The target was a MoaD/ThiS family protein from Actinomycetota, possibly a single domain of it.

Target sequence: MDIPVRLGAGLSRLIGRSQFVVDLPPDATVEDLITFLEDSYPSLASGATRALTVVDGRQVGRTQALSEGEQVSLLLPAAGG

Starting nanobody, numbered sequentially along the chain: QVQLQESGGGLVQTGGSLRLSCKASGRTSGVTLMAWSRQAPGKQREFVASIFLRSGRTYYSGSVKGRFTVSRDNAKETVYLQMNDLKPEDSAVYYCAAARPTFSPSKLEEYDYWGRGTQVTVSS

Backbone model:
């Protein structure tokens, strides 16, 4: 199952890449994607866990199942005023 | 450089079990993923199973899912392939592989380092 991923600037700066496609099993969830990214690039470990996950314009939780081709964005919350 | 050494191959009857080992040595700090592949005579090398060393998360080909189990022992820098309910079609040379960061753990072209292989023969 191919999942297009987009990283926000806070995460993309850690690995030098902002967009890529991840090959996940067909039953994979957001949690599986996050674990996959942390396995592939350990420098993402603290950031990816804290990121907001957006799928098709909606913020989703870690148990949300993913479907083939759904774009997933991982965004670190902005420092707030 | 990373060196990979497979062991544990041999002859086994249909329905039997065998456990392969692969020890990694050398400059292993950049390795995030290890895998098993196999190649039968006259066929292309095919993906069997992989495991991320950090989390232990695993991936399996459809032909072996439910029968084979990949595992790792990071302290020994070793991965294992437990093969149960073996069939004649599982006969092949089994190769260990290792990769630096990749987004495609089931694609053999993503693996940077390869062992010399160990023969598994399943008799009927």
């Amino acid at each position: 199952m191919d999942i297009p991923v987009r990283l926000g600037a806070g995460l993309s700066r850690l690995i030098g890449r902002s967009q890529f496609v991840v090959d996940l099993p067909p039953d994979a969830t957001v949690e599986d994607l996050i674990t996959f990214l942390e396995d592939s690039y350990p420098s993402l470990a603290s950031g990816a866990t804290r990121a907001l996950t957006v799928v098709d314009g909606r913020q989703v939780g870690r148990t949300q199942a993913l479907s083939e081709g759904e774009q997933v964005s991982l965004l670190l919350p902005a420092a707030g005023g | 450089q990373v060196q990979l050494q497979e062991s544990g191959g041999g002859l086994v009857q249909t329905g039997g079990s065998l456990r392969l080992s692969c020890k990694a040595s050398g400059r292993t700090s950049g390795v995030t993923l290890m895998a098993w592949s196999r190649q039968a005579p006259g066929k292309q090398r095919e993906f069997v199973a992989s495991i991320f060393l950090r989390s232990g998360r695993t991936y399996y080909s459809g032909s072996v899912k439910g029968r084979f189990t990949v595992s790792r022992d990071n302290a020994k820098e070793t991965v294992y392939l437990q093969m149960n309910d073996l069939k004649p079609e599982d006969s092949a040379v089994y190769y260990c592989a290792a990769a630096r960061p990749t987004f495609s753990p089931s694609k053999l072209e993503e693996y940077d380092y390869w062992g010399r292989g160990t023969q598994v023969t399943v008799s009927s």

All the structures and binding outcomes here are predictions from modelled interfaces, and none was measured.

The first variant combined Phe52Arg and Arg54Thr in CDR2 with Phe103Met in CDR3, and was predicted to weaken binding to the target. In the starting nanobody, Phe52 lay against Phe36 and Asp39 of a target helix, while Arg54 formed salt bridges to Glu38 and Asp39. Phe103 sat among the target's Arg17, Phe20, Val22, Phe36, Leu37 and Tyr41, its backbone hydrogen-bonded to that of Asp23 on a strand. The variant could not be placed reliably on the target, so there were no new contacts to inspect. Giving up aromatic packing and charge pairing together could plausibly do that, but no single substitution could be blamed.

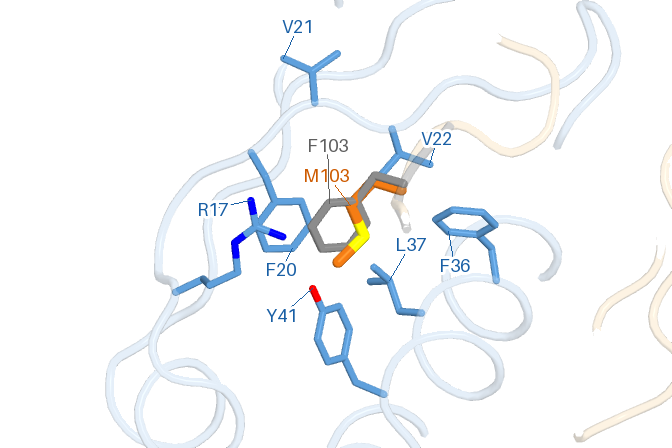
Phe103Met, with the old side chain in gray, the new one in orange and target residues, including Phe20, Val22, Phe36 and Tyr41, in blue. These views use one predicted model apiece and draw its polar contacts as dashes; only those that persist from model to model count as bonds in the text.

With Phe52Leu, Arg54Gly and Phe103Leu, predicted binding deteriorated relative to the starting nanobody. The leucines kept both aromatic positions hydrophobic, though smaller, and glycine left nothing to pair with the target's Glu38 and Asp39. Again no trustworthy binding mode emerged. Hydrophobic character alone was apparently not enough in this combination, and the starting sequence remained the working design.

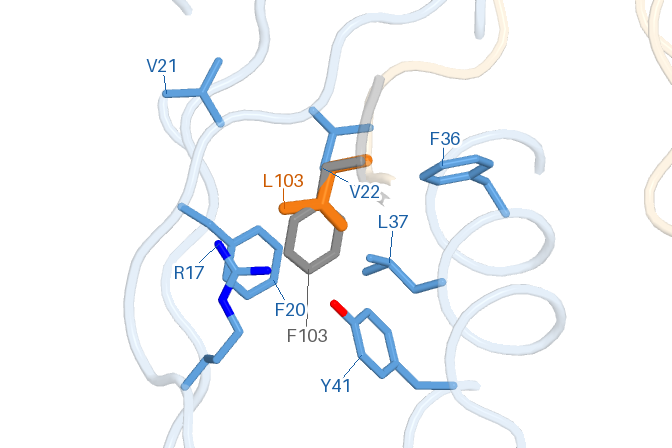
Phe103Leu beside target Arg17, Phe20, Val22, Phe36 and Tyr41.

Phe103Lys on its own left the predicted affinity about level. The lysine only grazed the target's Phe36, giving up the ring's extensive packing and the backbone bond to Asp23, and the binder's Tyr59 came away from target Pro25 and Phe36. I would have expected a charged group to cost something in such a hydrophobic spot, and the contacts did not explain why it was tolerated. The substitution was not kept.

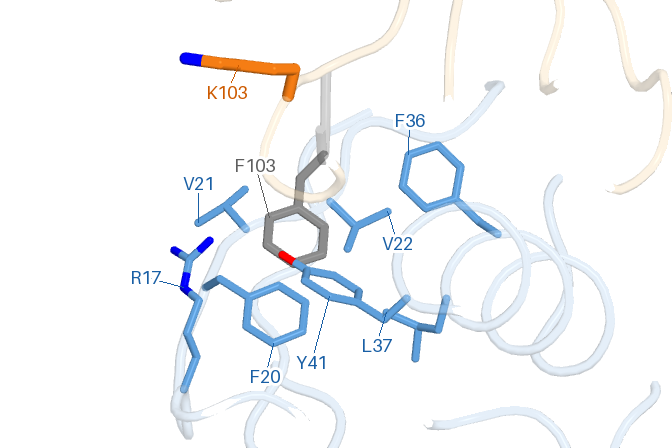
Phe103Lys near target Phe20, Val22, Phe36, Leu37 and Tyr41.

Modelled binding improved after Pro101Gly in CDR3. The proline had rested on the target's Ser40 and Tyr41, at the end of the helix, and glycine hardly reached either. Elsewhere, Thr32 in the binder's CDR1 gained packing on target Pro42 and Phe52 on target Ser40, while Phe103 lost touch with Phe36. A smaller, more flexible residue may have let the neighbouring loops settle differently in this background. This variant became the working design.

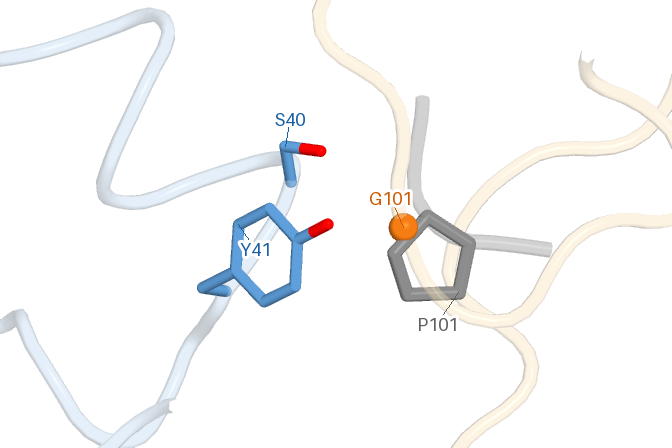
Pro101Gly next to target Ser40 and Tyr41.

Tyr59Ile, in CDR2, was predicted to weaken binding. The tyrosine had packed against the target's Phe36, whereas isoleucine made no lasting contact with the target. The likely reason was reach, since a short, β-branched side chain cannot easily stand in for a ring extending toward another ring. Tyr59 stayed.

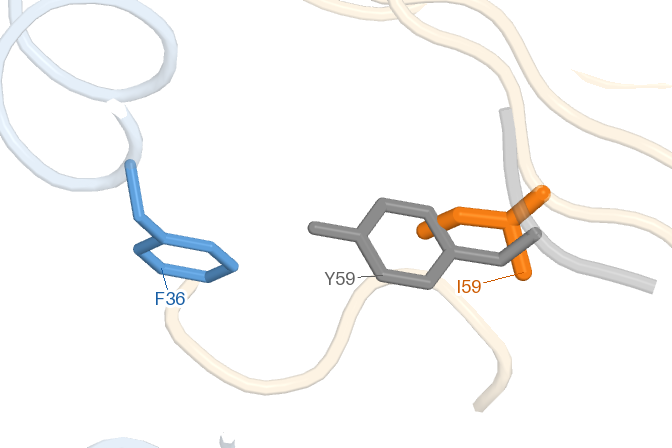
Tyr59Ile and target Phe36.

When Arg57His in CDR2 was paired with Phe103Ile, predicted binding fell far below that of the working design. Arg57 had lain against Thr35 on the target helix, and Phe103 against Phe20, Val22, Leu37 and Tyr41, with its backbone bond to Asp23. The model found no convincing placement for this variant. Histidine is shorter than arginine and mostly neutral, and isoleucine is bulky close to the backbone, but either or both could have been responsible. Neither was retained.

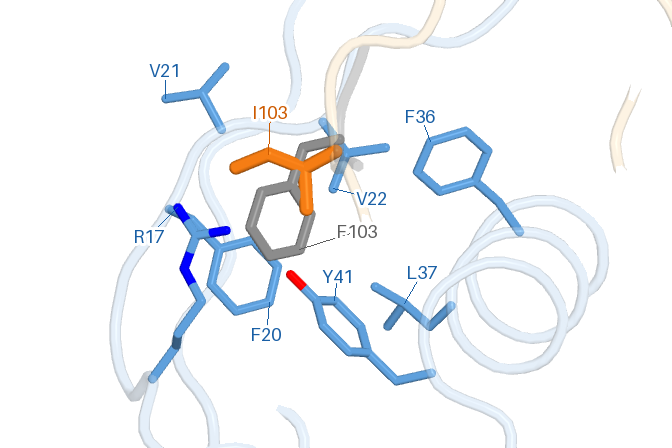
Phe103Ile among target Phe20, Val22, Phe36, Leu37 and Tyr41.

Thr102Val, in CDR3, sent the predicted affinity sharply up. The substitution swaps a hydroxyl for a methyl at almost constant shape, and both residues made the same backbone hydrogen bond to the target's Ser40. The contacts did not account for the gain: none was added, and the binder's Arg54 actually lost its salt bridges to Glu38 and Asp39. One possibility was that a nonpolar group is cheaper to shield from water near the target's Phe36 and Tyr41. Val102 joined Gly101 in the working design.

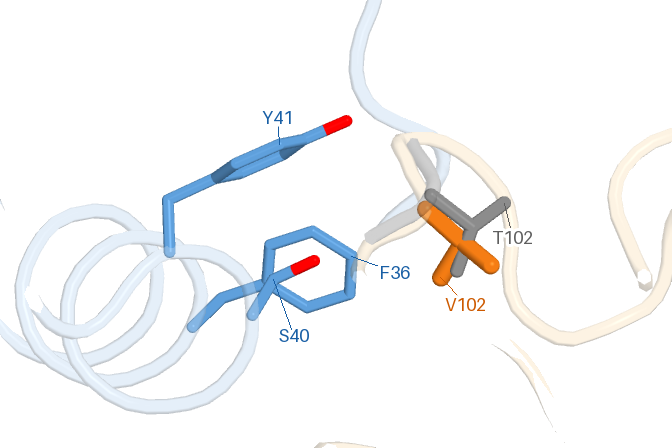
Thr102Val beside target Phe36, Ser40 and Tyr41.

Computed binding deteriorated after Phe103Leu and Lys107Arg, both in CDR3. Leucine kept the backbone bond to the target's Asp23 and the packing on Phe20, Val22 and Tyr41, but no longer reached Ile15 or Arg17. Neither lysine nor arginine at 107 held a stable contact. The binder's Arg54 recovered its salt bridge to Asp39 and Ser104 gained packing on Asp23, evidently without making up the difference. The smaller footprint at 103 may have mattered in this background, though it was not tested alone, and the pair was set aside.

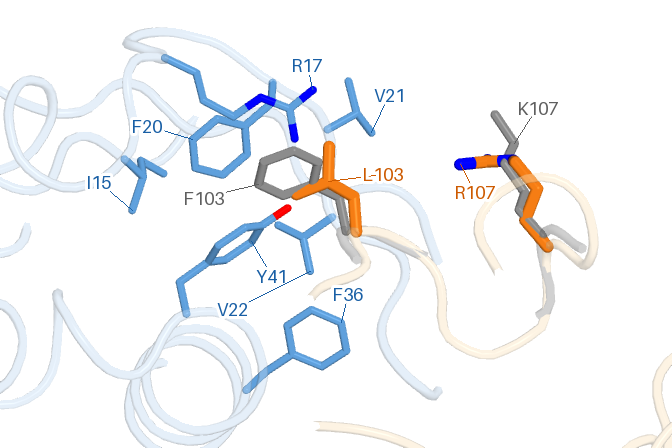
Phe103Leu and Lys107Arg, with target Ile15, Arg17, Phe20, Val22 and Tyr41.

Pro105Ala together with Lys107Arg was predicted to strengthen binding. Alanine only brushed the target's Phe36, where proline had packed, and Arg107 again found no steady partner. The gains were elsewhere in the binder: Val102 now packed on Phe36, Phe103 reached Leu37, and Arg54 paired with Asp39. Releasing the proline's constraint may have let CDR3 seat its hydrophobic residues better, although the two substitutions were not separated. Both went into the working design.

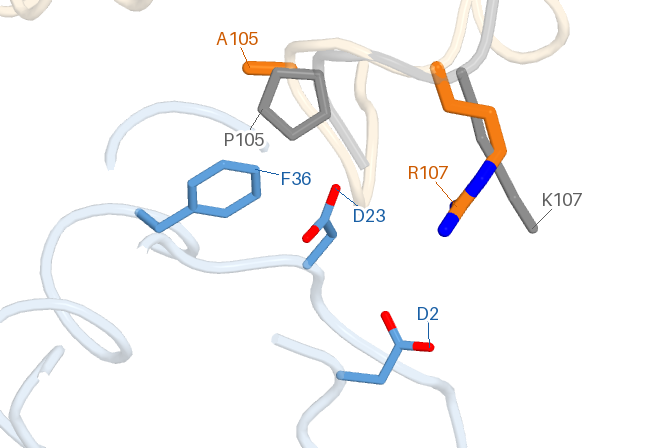
Pro105Ala and Lys107Arg, with target Asp2, Asp23 and Phe36.

With Thr32Val in CDR1 and Ser106Thr in CDR3, predicted binding held steady against the working design. Valine preserved the packing on the target's Ser40 and Pro42 but could not make threonine's hydrogen bond to the Ser40 backbone. Position 106 stayed at the fringe of target Asp23 with either side chain. The binder's Arg107 gained salt bridges to Asp2 and Asp23, while Phe103 lost Leu37. These changes may have offset one another, and the pair was not adopted.

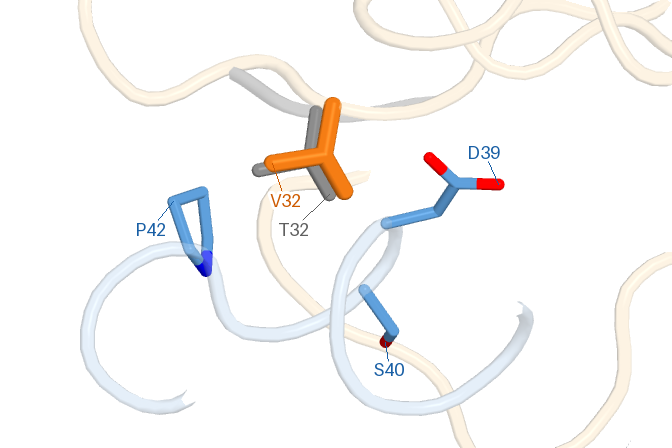
Thr32Val near target Asp39, Ser40 and Pro42.

Thr32Val alone also left the predicted affinity essentially flat. Once more valine packed on the target's Ser40 and Pro42 without the hydrogen bond, and the binder's Phe103 slipped off Leu37. This suggested that position 32 contributed mainly through its shape, with little net benefit from the hydroxyl. The working design kept threonine.

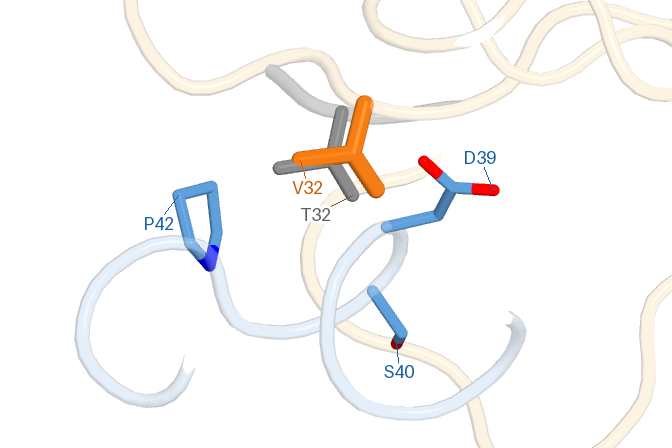
Thr32Val as a single substitution, with target Asp39, Ser40 and Pro42.

Modelled binding of the target worsened after Phe52Gly. The ring had covered Phe36, Asp39 and Ser40 on the target helix, and glycine retained only a glancing contact with Asp39. Other binder residues picked up contacts, Leu33 with Ser40, and Arg54 and Ser55 with Asp39, but the Arg54 salt bridge and the packing of Phe103 on Leu37 disappeared. The rearrangement seemed unable to replace a broad aromatic surface, in keeping with both earlier variants that removed this ring. Phe52 was retained.

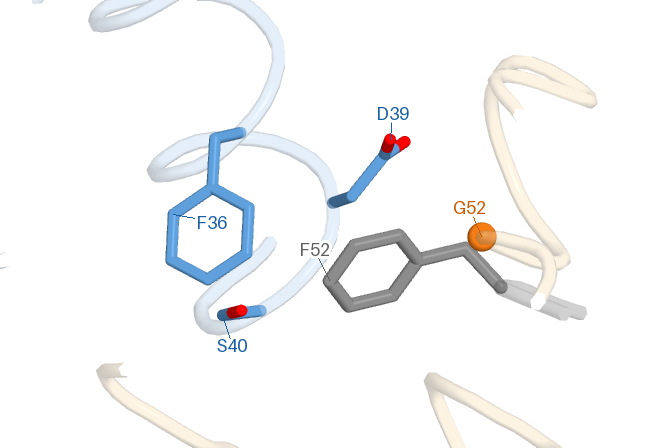
Phe52Gly against target Phe36, Asp39 and Ser40.

Arg57Glu was predicted to leave binding to the target about unchanged. Arginine had packed on and hydrogen-bonded to the target's Thr35 and formed a salt bridge with Asp39, while glutamate made only marginal contact with Asp39. That a charge reversal beside an acidic helix cost so little suggested that the side chain could turn toward solvent and that its polar contacts were worth little overall. The working design did not change.

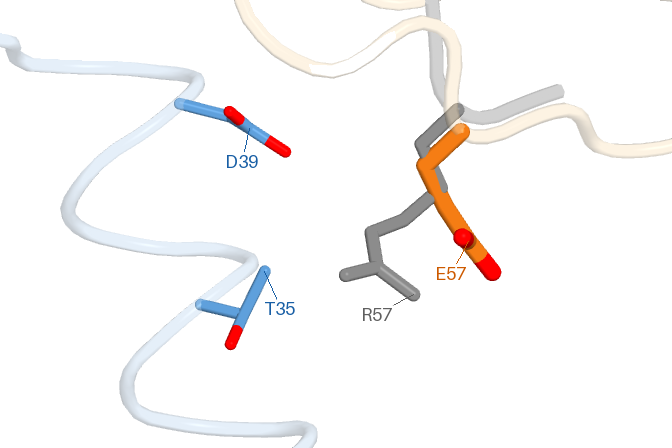
Arg57Glu beside target Thr35 and Asp39.

With Val102Thr and Ser104Pro in CDR3, predicted binding deteriorated severely relative to the working design. Val102 had packed on the target's Phe36 and bonded through its backbone to Ser40, and Ser104 had both packed on and hydrogen-bonded to Asp23. The variant yielded no dependable complex. It reversed the earlier favourable substitution at 102, and proline, lacking both a hydroxyl and a backbone NH, could also have disturbed the stretch of loop that meets the target strand. Their shares could not be separated, and both were discarded.

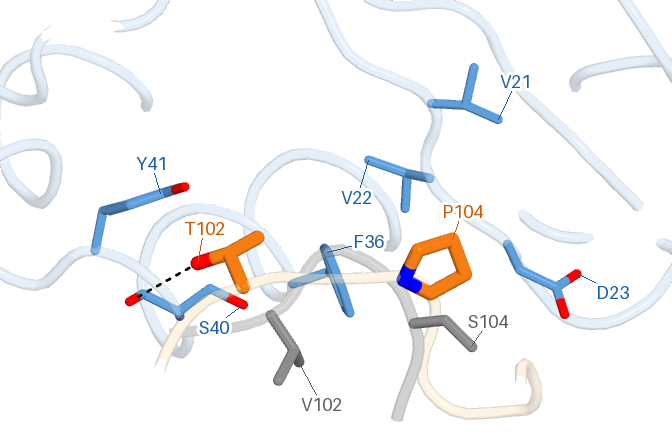
Val102Thr and Ser104Pro, with target Val22, Asp23, Phe36, Ser40 and Tyr41.

Arg57Gln produced no clear shift in predicted affinity. Like glutamate, glutamine gave up the contacts with the target's Thr35 and the salt bridge to Asp39, which it merely skimmed. Positive, negative and neutral side chains had now performed similarly here, so charge at 57 appeared to matter little. Arginine stayed in place.

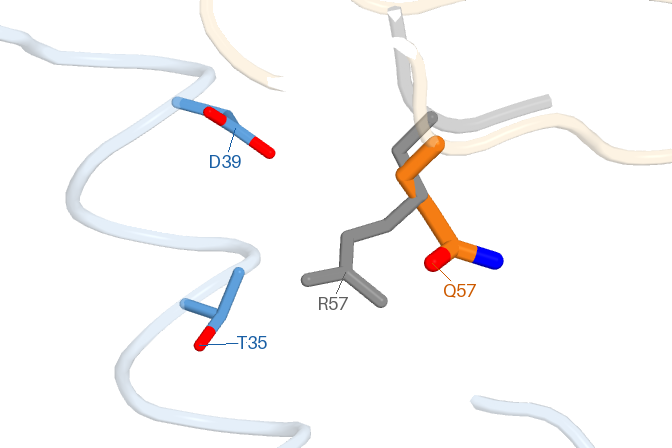
Arg57Gln beside target Thr35 and Asp39.

Computed binding improved after Thr32Val, Gly101Pro and Phe103Leu were made together. Val32 kept the packing on the target's Ser40 and Pro42 without the hydrogen bond, and the restored proline again lay on Ser40 and Tyr41. Leu103 held Phe20, Val22 and the backbone bond to Asp23, but let go of Arg17, Leu37 and Tyr41. In the binder's CDR2, Arg54 gained packing on Asp39 and Ser55 a backbone hydrogen bond to it, while Val102 in CDR3 lost Phe36. Since Thr32Val had been neutral, proline had earlier been bettered by glycine, and leucine had appeared only in poorer variants, the benefit probably depended on context. Perhaps proline covered Tyr41 as the smaller leucine withdrew from it. All three were carried forward.

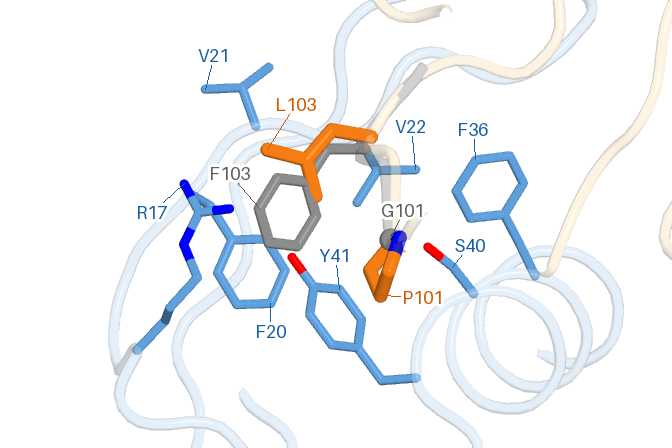
Phe103Leu and Gly101Pro, with target Phe20, Val22, Phe36, Ser40 and Tyr41.

That variant was the best overall, with a confidently modelled interface and far better predicted binding than the starting nanobody. It differed from the start by Thr32Val, Thr102Val, Phe103Leu, Pro105Ala and Lys107Arg.

Final sequence: QVQLQESGGGLVQTGGSLRLSCKASGRTSGVVLMAWSRQAPGKQREFVASIFLRSGRTYYSGSVKGRFTVSRDNAKETVYLQMNDLKPEDSAVYYCAAARPVLSASRLEEYDYWGRGTQVTVSS

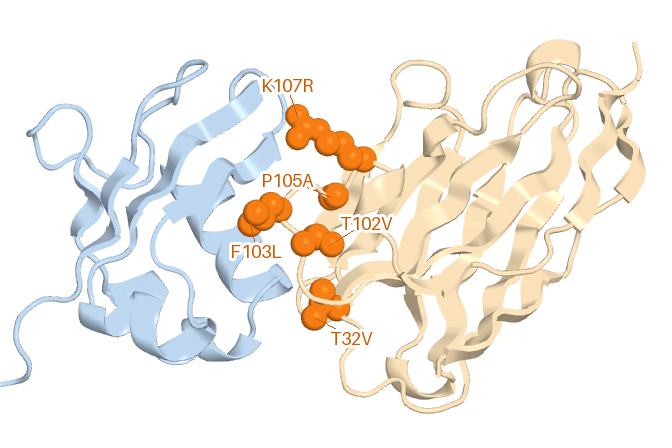
The final complex, with the target in pale blue, the binder in pale orange and the side chains that differ from the start as orange spheres.

Taken together, the predictions favoured a binder that grips the target's helix and the neighbouring strand at once. On the helix they favoured aromatic rings at binder positions 52 and 59 against Phe36, and valine over threonine at 102, whose backbone bonded to Ser40. Arg54 and Ser55 supplied polar partners for the acidic Glu38 and Asp39, although neither was tested alone. At the strand, the best design placed a hydrophobic residue at 103 on Phe20 and Val22, paired its backbone with Asp23, and added Ser104 and Arg107 against Asp23, the arginine also reaching Asp2. Alanine at 105 was favoured in company with that arginine.

The choice between glycine and proline at 101, and between phenylalanine and leucine at 103, seemed to depend on the rest of the loop, so these are best judged together. Position 32 accepted threonine or valine, and 57 accepted arginine, glutamate or glutamine. The predictions argued against stripping the rings from 52 or 59, against changing 52, 54 and 103 all at once, and most strongly against the pairings of His57 with Ile103 and Thr102 with Pro104.